Binder mutations against a Pedobacter response regulatory domain

The target is the response regulatory domain-containing protein from Pedobacter, and the binder is a nanobody; numbering is sequential along each chain.

Target sequence: MAIGLFLYSFLMERIVIQETDPAVLEVLDISLTEAGFEVHATDHCAPDFLDIIAAKQPHLVVLDFKLSGKEAIEVCNQIKQRFPHLPIIAVSCNYNINQDYERHGFDDYIRKPFDLDLLVKILRKHIPKV
Starting nanobody sequence: EVQLVESGGGLVQAGGSLGLSCSASGLTFSFNNVGWYRQAPGKQREFVARISTNGRTRYADTVKGRFTISRDNAKNTVYLQMNSLKPEDTAVYYCSSGFGAGIPYWGQGTLVTVSS

Here is the predicted structure of the unmutated complex.
Amino acid sequence: MAIGLFLYSFLMERIVIQETDPAVLEVLDISLTEAGFEVHATDHCAPDFLDIIAAKQPHLVVLDFKLSGKEAIEVCNQIKQRFPHLPIIAVSCNYNINQDYERHGFDDYIRKPFDLDLLVKILRKHIPKV
Amino acid sequence: EVQLVESGGGLVQAGGSLGLSCSASGLTFSFNNVGWYRQAPGKQREFVARISTNGRTRYADTVKGRFTISRDNAKNTVYLQMNSLKPEDTAVYYCSSGFGAGIPYWGQGTLVTVSS
């Protein structure tokens, strides 16, 4: 019994999602949980975001890339310094996100509005594996 | 156990070229982000280049246009092609990879010396 619960926790695809729009955050949380992810959702990054990542040990992080992306870029840089190989995916309605995400070290991007099946596919492509 | 092994370092004249490779066991490069870093004497280790699982690449501004990172999934090997080398590129070059938010793995490094 205890071994089964332990193995289940290690086998779950764990993600941390940051999104300031509560409706988008709820959709992401529910939809990705139903797709089989272990989701840790938050609407803020400061001041404890890196500690959350350390504690939750996610396989990837999804960041809200708002407006010019200044806040998301700063957070992405902080994550890369502490967790250099952690995949970081930008979510944005910014038309130029496809050009901006590589410049600032994001591993991929997702435009809003998004197709759930496409979202799951992109996230799973970046889940670390042995 | 994860092991990363760099090779290809050496002495090269300024303006020349050199290719580095990094082979891994216990970790699959097509499933995990991989990067090259370098450390010059008396300096902190710095980022050089990164290849993500989807194949997209990123470079430090100081090497952009001169260095190319690539991956051969069949050989589980990542390469760093260094062109137009400058004396300031002299450093020990390290390959690094890891599993998500886990502790990063590092190779032992390979020395590149660029003479003027």

Nothing here was tested at the bench: the structures and the effects on binding are all computed predictions.

Trial 1 began from the starting design, the first parent, with alanine 101 to glutamine in the third binding loop (CDR3). Ala101 packed against the target's Gln57, Phe83 and Leu86, and its backbone hydrogen-bonded to the backbone of Pro58. Binding strength for the glutamine variant was predicted to be far lower than for the parent, which stayed in place. The model could not settle on a placement for Gln101. Glutamine is much larger than alanine, so crowding is a plausible cause.

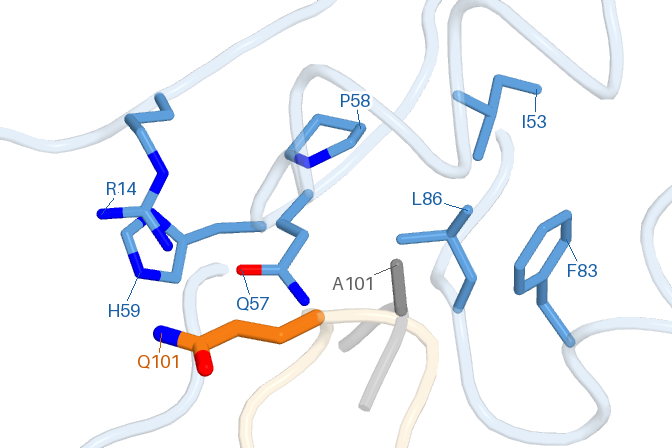
Close-up of alanine 101 to glutamine, with the old side chain in gray, the new one in orange and target residues including Gln57, Pro58, Phe83 and Leu86 in blue. In every panel, a dashed line is a polar contact in that particular model; only those that persist from model to model count as bonds in the text.

Trial 2 made three mutations to the same parent, all in CDR2: arginine 50 to tyrosine, threonine 53 to glutamine and asparagine 54 to lysine. Arg50 formed a salt bridge with the target's Asp107. Thr53 hydrogen-bonded to His126 and to the backbone of Lys125, while Asn54 hydrogen-bonded to Asp108 and to the backbone of Asp107 and packed against His126. With these mutations adopted, the target was expected to be held far more weakly, and the parent was kept. No reliable placement emerged for the new side chains. Tyrosine has no charge to pair with Asp107, which may have contributed, but the three changes were not separated.

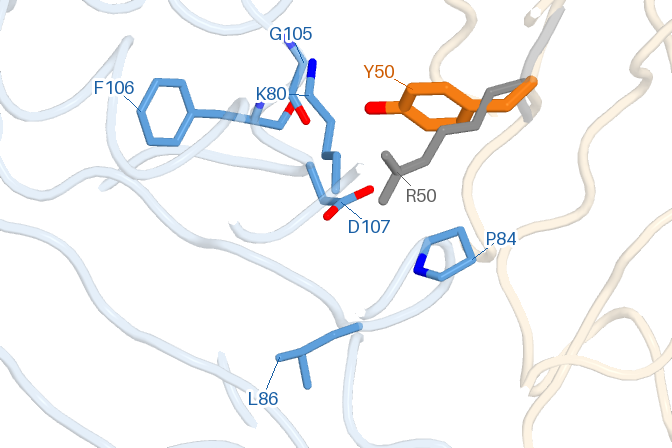
Close-up of arginine 50 to tyrosine, the variant laid onto the earlier design's pose, with target residues including Lys80, Gly105 and Asp107.

Trial 3 paired asparagine 32 to leucine in CDR1 with alanine 101 to threonine, again on the starting design. Asn32 packed against the target's Pro128 and hydrogen-bonded to the backbone of Lys129; Ala101 had the contacts described above. This variant of the binder was predicted to bind the target less tightly than the parent, so neither mutation was carried forward. Leu32 found no lasting contact, while Thr101 packed against Ile53, Gln57, Pro58, Phe83 and Leu86. The binder also shifted on the target, and Phe31, Asn33 and Ser52 lost contacts with Lys129, His85 and Asp107 respectively. Threonine's extra bulk over alanine may have helped cause the shift, though leucine 32 could equally be involved.

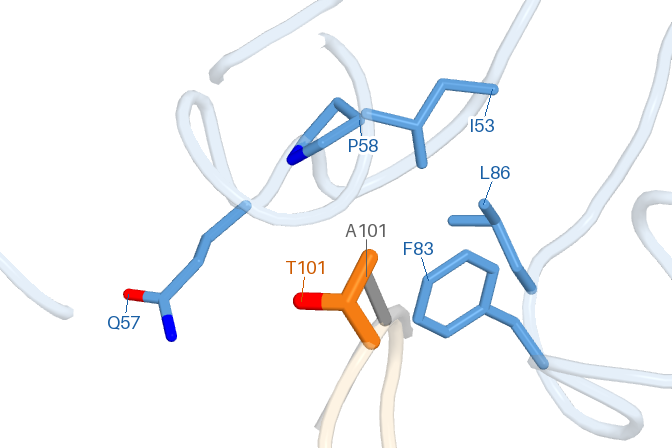
Close-up of alanine 101 to threonine, with target residues Ile53, Gln57, Pro58, Phe83 and Leu86.

Trial 4 combined phenylalanine 31 to leucine and glycine 35 to aspartate, both in CDR1, with alanine 101 to leucine. On the parent, still the starting design, Phe31 packed against the target's Lys129, Gly35 came only marginally near His85, and Ala101 sat among Gln57, Phe83 and Leu86. The prediction for this triple variant: probably far looser than the parent, which remained the starting design. The modelled interface was too uncertain to assign new contacts. Leucine is hydrophobic like alanine but bulkier, so size at position 101 is again a possible factor, alongside the two other changes.

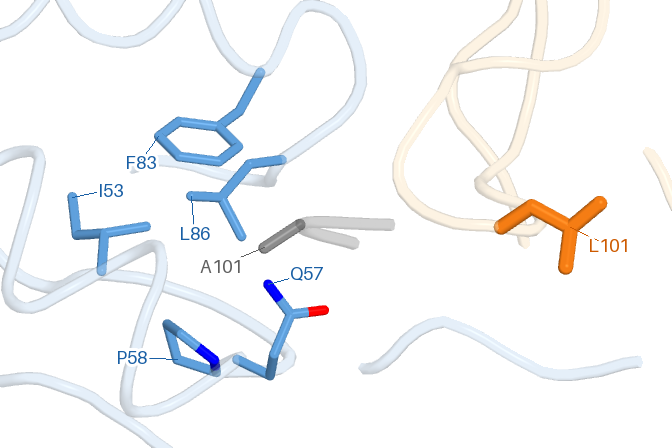
Close-up of alanine 101 to leucine, the variant laid onto the earlier design's pose, with target residues Ile53, Gln57, Pro58, Phe83 and Leu86.

Trial 5 made one mutation to that parent, serine 30 to glycine in CDR1. Ser30 had no lasting contact with the target. Benchmarked against the parent, the glycine variant ranked far lower for predicted binding, and serine was retained. The model gave no dependable placement for the variant. Since Ser30 touched nothing on the target, the contacts do not explain the size of this drop.

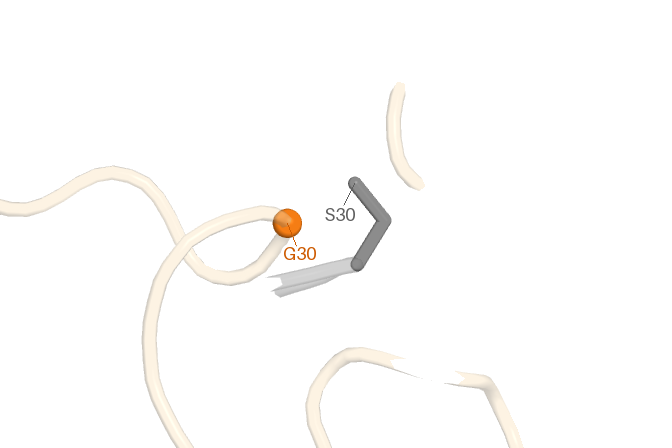
Close-up of serine 30 to glycine, where no target residue is close enough to be drawn.

Trial 6 changed phenylalanine 31 to glycine, arginine 56 to tyrosine in CDR2 and serine 97 to tyrosine in CDR3, still on the starting design. Phe31 packed against the target's Lys129. Arg56 made a salt bridge with Glu102 and both packed against and hydrogen-bonded to Tyr101, while the backbone of Ser97 hydrogen-bonded to His85. Binding strength for the triple variant was predicted to be lower than for the parent, which was kept. The binder shifted: Gly31 brushed Pro128, Tyr56 packed against Lys125, and Tyr97 met His85 only lightly, without the backbone hydrogen bond. Losing that bond may have hurt, but the trial cannot assign the effect to one mutation.

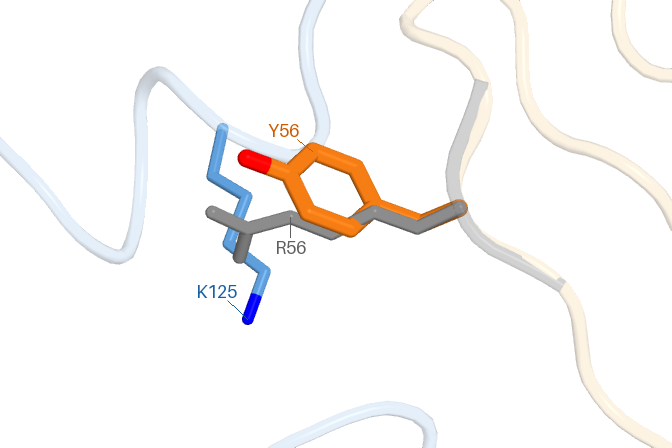
Close-up of arginine 56 to tyrosine, the old binder laid onto the new pose, with target residue Lys125.

Trial 7 put asparagine 32 to threonine, glycine 35 to glutamine and glycine 102 to threonine onto the starting design. Asn32 packed against the target's Pro128 and hydrogen-bonded to the backbone of Lys129; Gly35 and Gly102 lay at the margins of His85 and Gln57. Should these mutations be adopted, the model expected the target to be held far more weakly, so the parent did not change. None of the three new side chains could be placed with confidence. Two glycines had given way to larger residues, and crowding is one possible reason.

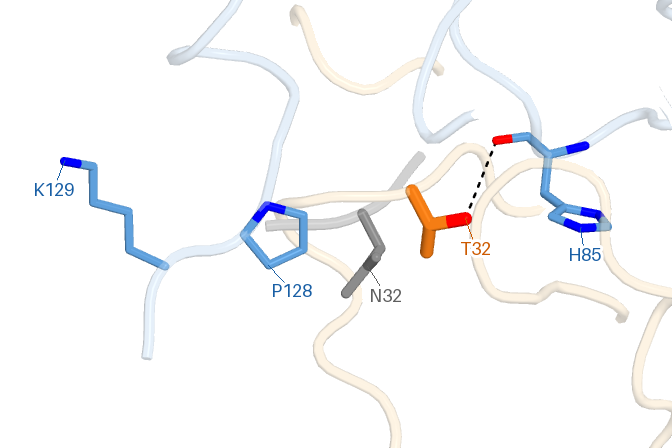
Close-up of asparagine 32 to threonine, with target residues His85, Pro128 and Lys129.

Trial 8 changed threonine 28 to aspartate in CDR1, and arginine 56 to isoleucine and arginine 58 to asparagine in CDR2. In the starting design, Thr28 only grazed the target's Val130. Arg56 had its salt bridge with Glu102 and its contacts with Tyr101; Arg58 packed against Gly105 but lay close to Lys80, which is also positively charged. This variant of the binder was predicted to bind the target more tightly than the parent, and all three mutations were carried into a new parent. Asp28 skimmed Lys129 and Val130, Ile56 packed against Glu102, and Asn58 lay lightly near Lys80, Glu102 and Gly105. Removing the like charge near Lys80 may have helped, even with a salt bridge given up, but the three effects were not isolated.

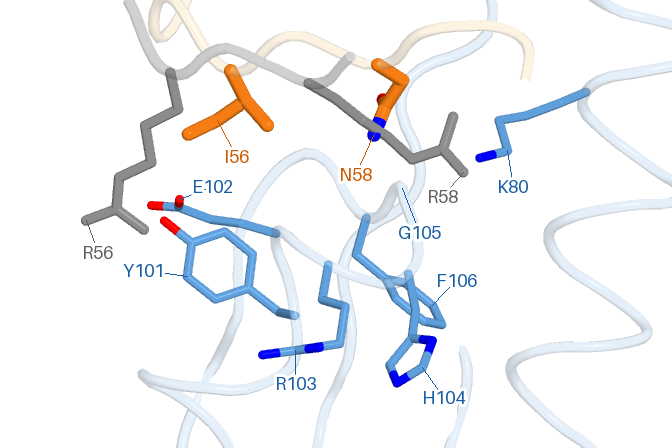
Close-up of arginine 56 to isoleucine and arginine 58 to asparagine, with target residues including Lys80, Tyr101, Glu102 and Gly105.

Trial 9 tested proline 104 to leucine in CDR3 on this new parent. Pro104 packed against the target's Pro84. The prediction for the leucine variant was probably far looser than the parent, and proline stayed. Leu104 had no trustworthy position in the model. Both residues are hydrophobic, so leucine's longer side chain is a likelier problem than its polarity.

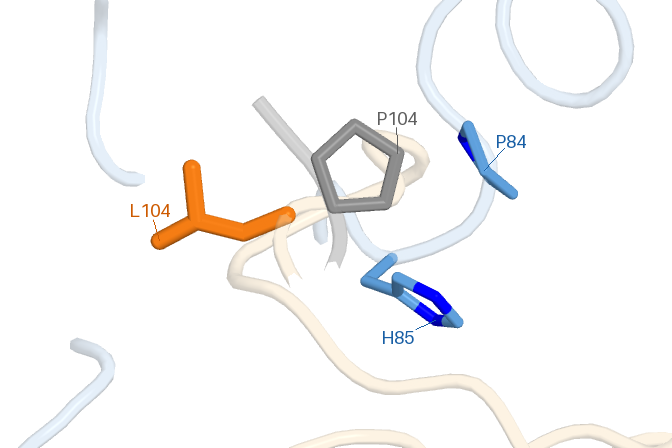
Close-up of proline 104 to leucine, the variant laid onto the earlier design's pose, with target residues Pro84 and His85.

Trial 10 altered three CDR3 residues of the trial 8 parent: serine 97 to glycine, glycine 98 to lysine and glycine 100 to serine. The backbone of Ser97 hydrogen-bonded to the target's His85, which Gly98 also approached. Gly100 lay close to Pro58, His59, His85, Leu86, Pro87 and Pro128 without firm contact. Benchmarked against the parent, the triple variant ranked far lower for predicted binding, and none of its mutations was kept. The loop could no longer be placed reliably. Adding side chains at two glycines may have crowded it, though the changes cannot be told apart.

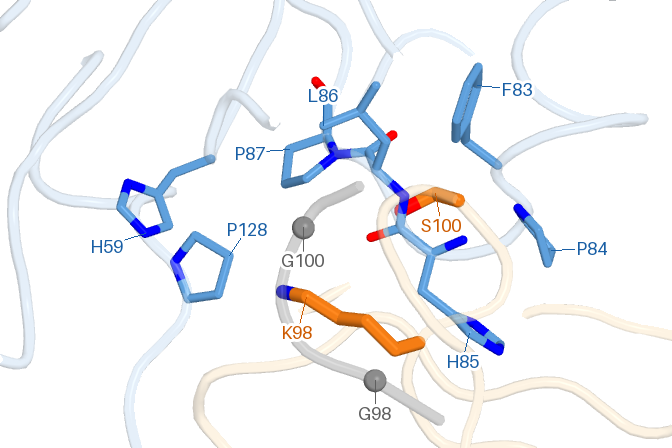
Close-up of glycine 98 to lysine and glycine 100 to serine, the variant laid onto the earlier design's pose, with target residues including His59, His85, Leu86 and Pro128.

Trial 11 changed glycine 100 to methionine alone, on the same parent. Gly100 had the same light neighbors on the target, from Pro58 to Pro128. Binding strength for the methionine variant was predicted to be far lower than for the parent, which again stood. The model offered no convincing placement for Met100. With only one mutation present, the result points to this position, where a long side chain probably has too little room.

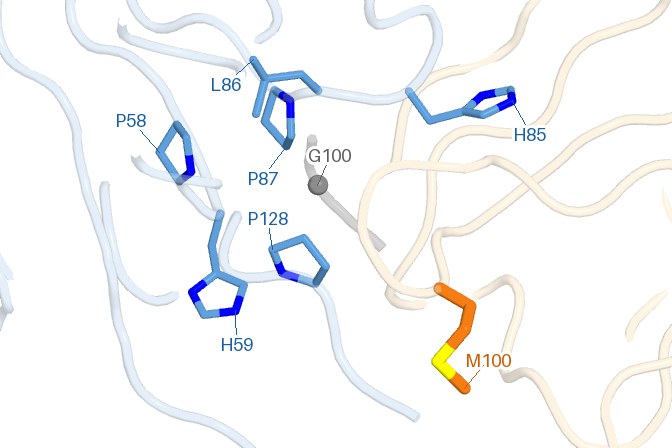
Close-up of glycine 100 to methionine, the variant laid onto the earlier design's pose, with target residues Pro58, His59, His85, Leu86, Pro87 and Pro128.

Trial 12 was also a single mutation to the trial 8 parent, phenylalanine 99 to glutamine in CDR3. Phe99 packed against the target's Pro128, Lys129 and Val130. With glutamine adopted, the target was expected to be held more tightly, so this mutation joined the parent. Gln99 itself made only light contact with His85 and Pro128, but the binder settled differently. Arg50 gained a hydrogen bond to the backbone of Gly105, Asn54 one to the backbone of Lys125, and Ile56 packed against Lys125, while Phe31 and Asn32 lost their contacts with Lys129 and Pro128. The gains in CDR2 may outweigh the lost aromatic packing.

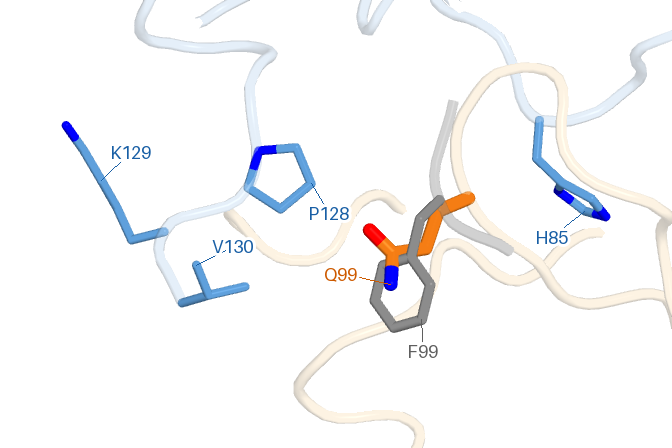
Close-up of phenylalanine 99 to glutamine, with target residues His85, Pro128, Lys129 and Val130.

Trial 13 added asparagine 58 to isoleucine and glycine 100 to lysine to the parent carrying Gln99. Asn58 now packed against the target's Glu102, and Gly100 lay lightly near Pro58, Phe83, His85 and Leu86. This double variant was predicted to bind the target far less tightly than the parent, and both original residues were kept. Neither new side chain had a dependable placement. Crowding by lysine at position 100 would fit the methionine result, but isoleucine 58 may share the blame.

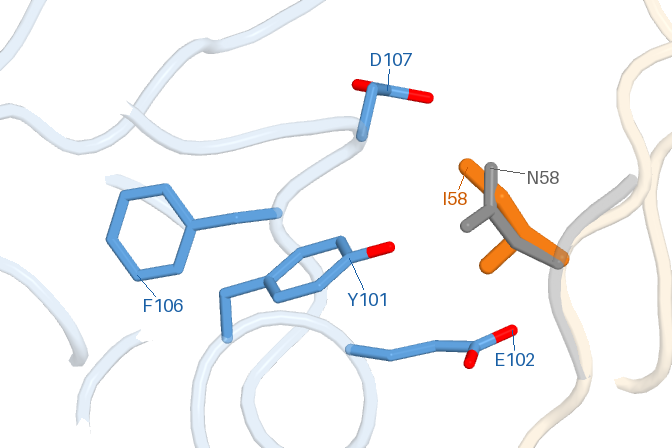
Close-up of asparagine 58 to isoleucine, the variant laid onto the earlier design's pose, with target residues Tyr101, Glu102, Phe106 and Asp107.

Trial 14 returned to position 101 with alanine to phenylalanine, on the same parent. Ala101 packed against the target's Gln57 and Phe83, and its backbone hydrogen-bonded to Gln57. The prediction was probably far looser than the parent, so alanine stayed. Phe101 could not be positioned with confidence. An aromatic ring is hydrophobic but very large beside alanine's methyl group, so excess size is again the simplest inference.

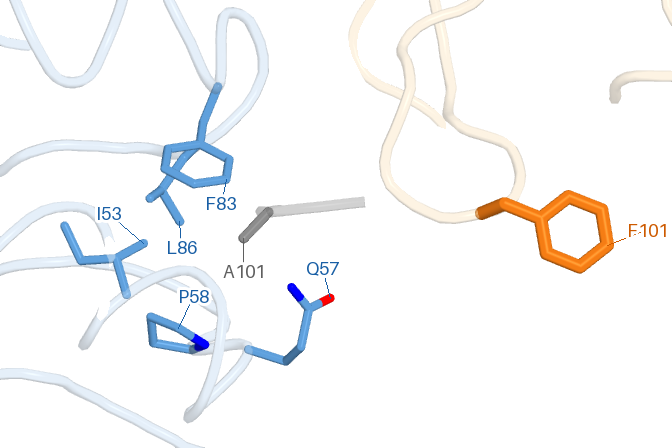
Close-up of alanine 101 to phenylalanine, the variant laid onto the earlier design's pose, with target residues Ile53, Gln57, Pro58, Phe83 and Leu86.

Trial 15 joined threonine 53 to alanine in CDR2 with proline 104 to valine in CDR3. In the parent carrying Gln99, Thr53 touched the target's Pro128 only lightly, and Pro104 packed against Pro84. Benchmarked against that parent, the double variant ranked higher for predicted binding, and both mutations were carried forward. Ala53 packed against Pro128, and Val104 kept the packing against Pro84. Small nonpolar side chains probably suit these two prolines, though the pair was not split.

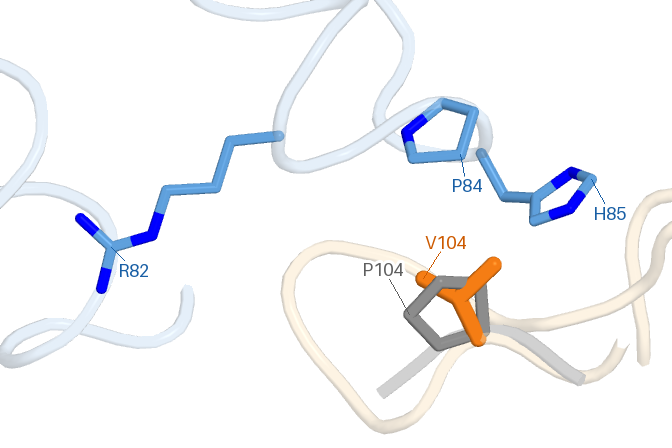
Close-up of proline 104 to valine, with target residues Arg82, Pro84 and His85.

Trial 16 changed serine 52 to threonine in CDR2 on the parent now carrying Ala53 and Val104. Ser52 had no lasting contact with the target. Binding strength for the threonine variant was predicted to be lower than for the parent, and serine was kept. Thr52 made no lasting contact either, but Arg50 lost its hydrogen bond to the backbone of Gly105. The added bulk may have disturbed Arg50 indirectly.

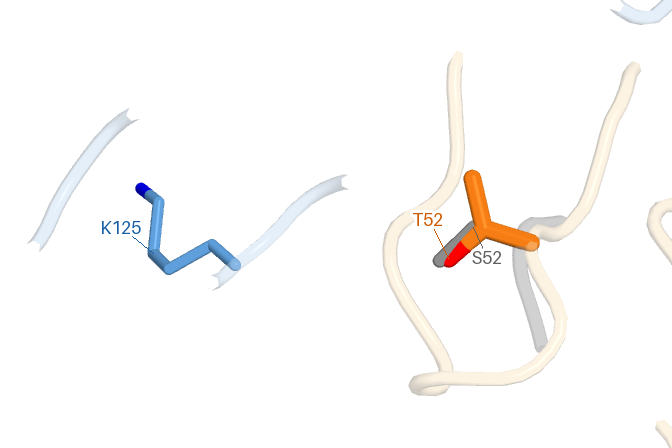
Close-up of serine 52 to threonine, with target residue Lys125.

Trial 17 tested asparagine 58 to lysine with valine 104 to threonine on that parent. Asn58 packed against the target's Glu102, and Val104 against Pro84. Should both be adopted, the target was expected to be held more weakly, so neither was accepted. Lys58 and Thr104 kept the packing of the residues they replaced, but hydrogen bonds from Arg50 to Gly105 and from the backbone of Tyr59 to Glu102 disappeared, as did Asp61's packing against Arg103. Lysine may have restored an unfavorable positive charge near Lys80, though threonine 104 was not tested separately.

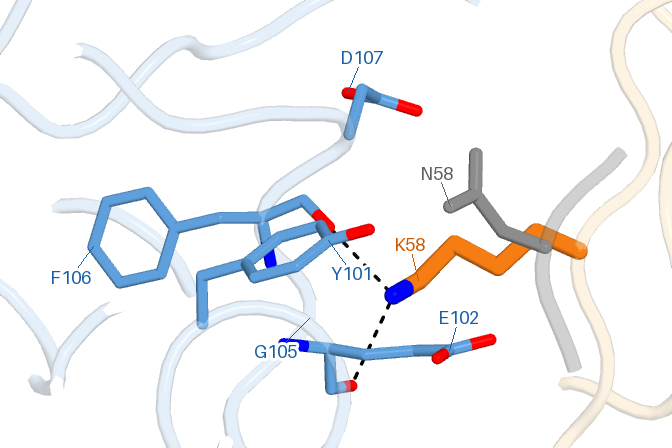
Close-up of asparagine 58 to lysine, with target residues Tyr101, Glu102, Gly105, Phe106 and Asp107.

The best design overall was therefore the parent from trial 15, carrying Asp28, Ala53, Ile56, Asn58, Gln99 and Val104. It was predicted to bind far more strongly than the starting design.

Final nanobody sequence: EVQLVESGGGLVQAGGSLGLSCSASGLDFSFNNVGWYRQAPGKQREFVARISANGITNYADTVKGRFTISRDNAKNTVYLQMNSLKPEDTAVYYCSSGQGAGIVYWGQGTLVTVSS

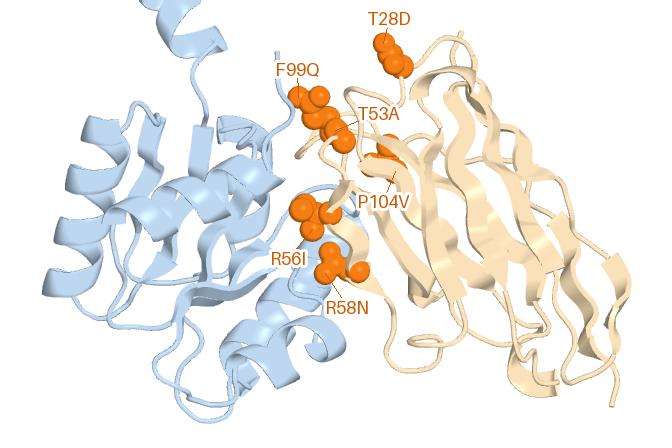
The whole final complex, with the target in pale blue, the binder in pale orange and the side chains that differ from the start as orange spheres.

For this target, the predictions favor a compact CDR3 against the surface around Gln57, Phe83, Pro84 and His85. Position 101 should stay alanine: glutamine and phenylalanine each failed alone, and threonine and leucine fared poorly in combinations. Position 100 should stay glycine, since methionine failed alone and serine and lysine failed in company. At position 104 a compact nonpolar residue is favored: valine came through in a successful pair, while leucine alone did badly. Glutamine is preferred to phenylalanine at position 99, and keeping Ser97 preserves a backbone hydrogen bond to His85.

In CDR2, Arg50 is worth keeping for its salt bridge with Asp107 and its hydrogen bond to the backbone of Gly105. Asn54 reaches the backbones of Lys125 and Ile127, and alanine at 53 appears to suit Pro128. Isoleucine 56 and asparagine 58 belong to a favorable combination, but their separate contributions are unknown; extra positive charge near Lys80 is best avoided. In CDR1, Asn33 holds His85 and was never varied. Finally, residues without direct contact still matter: changing Ser30 or Ser52 alone weakened the predicted binding.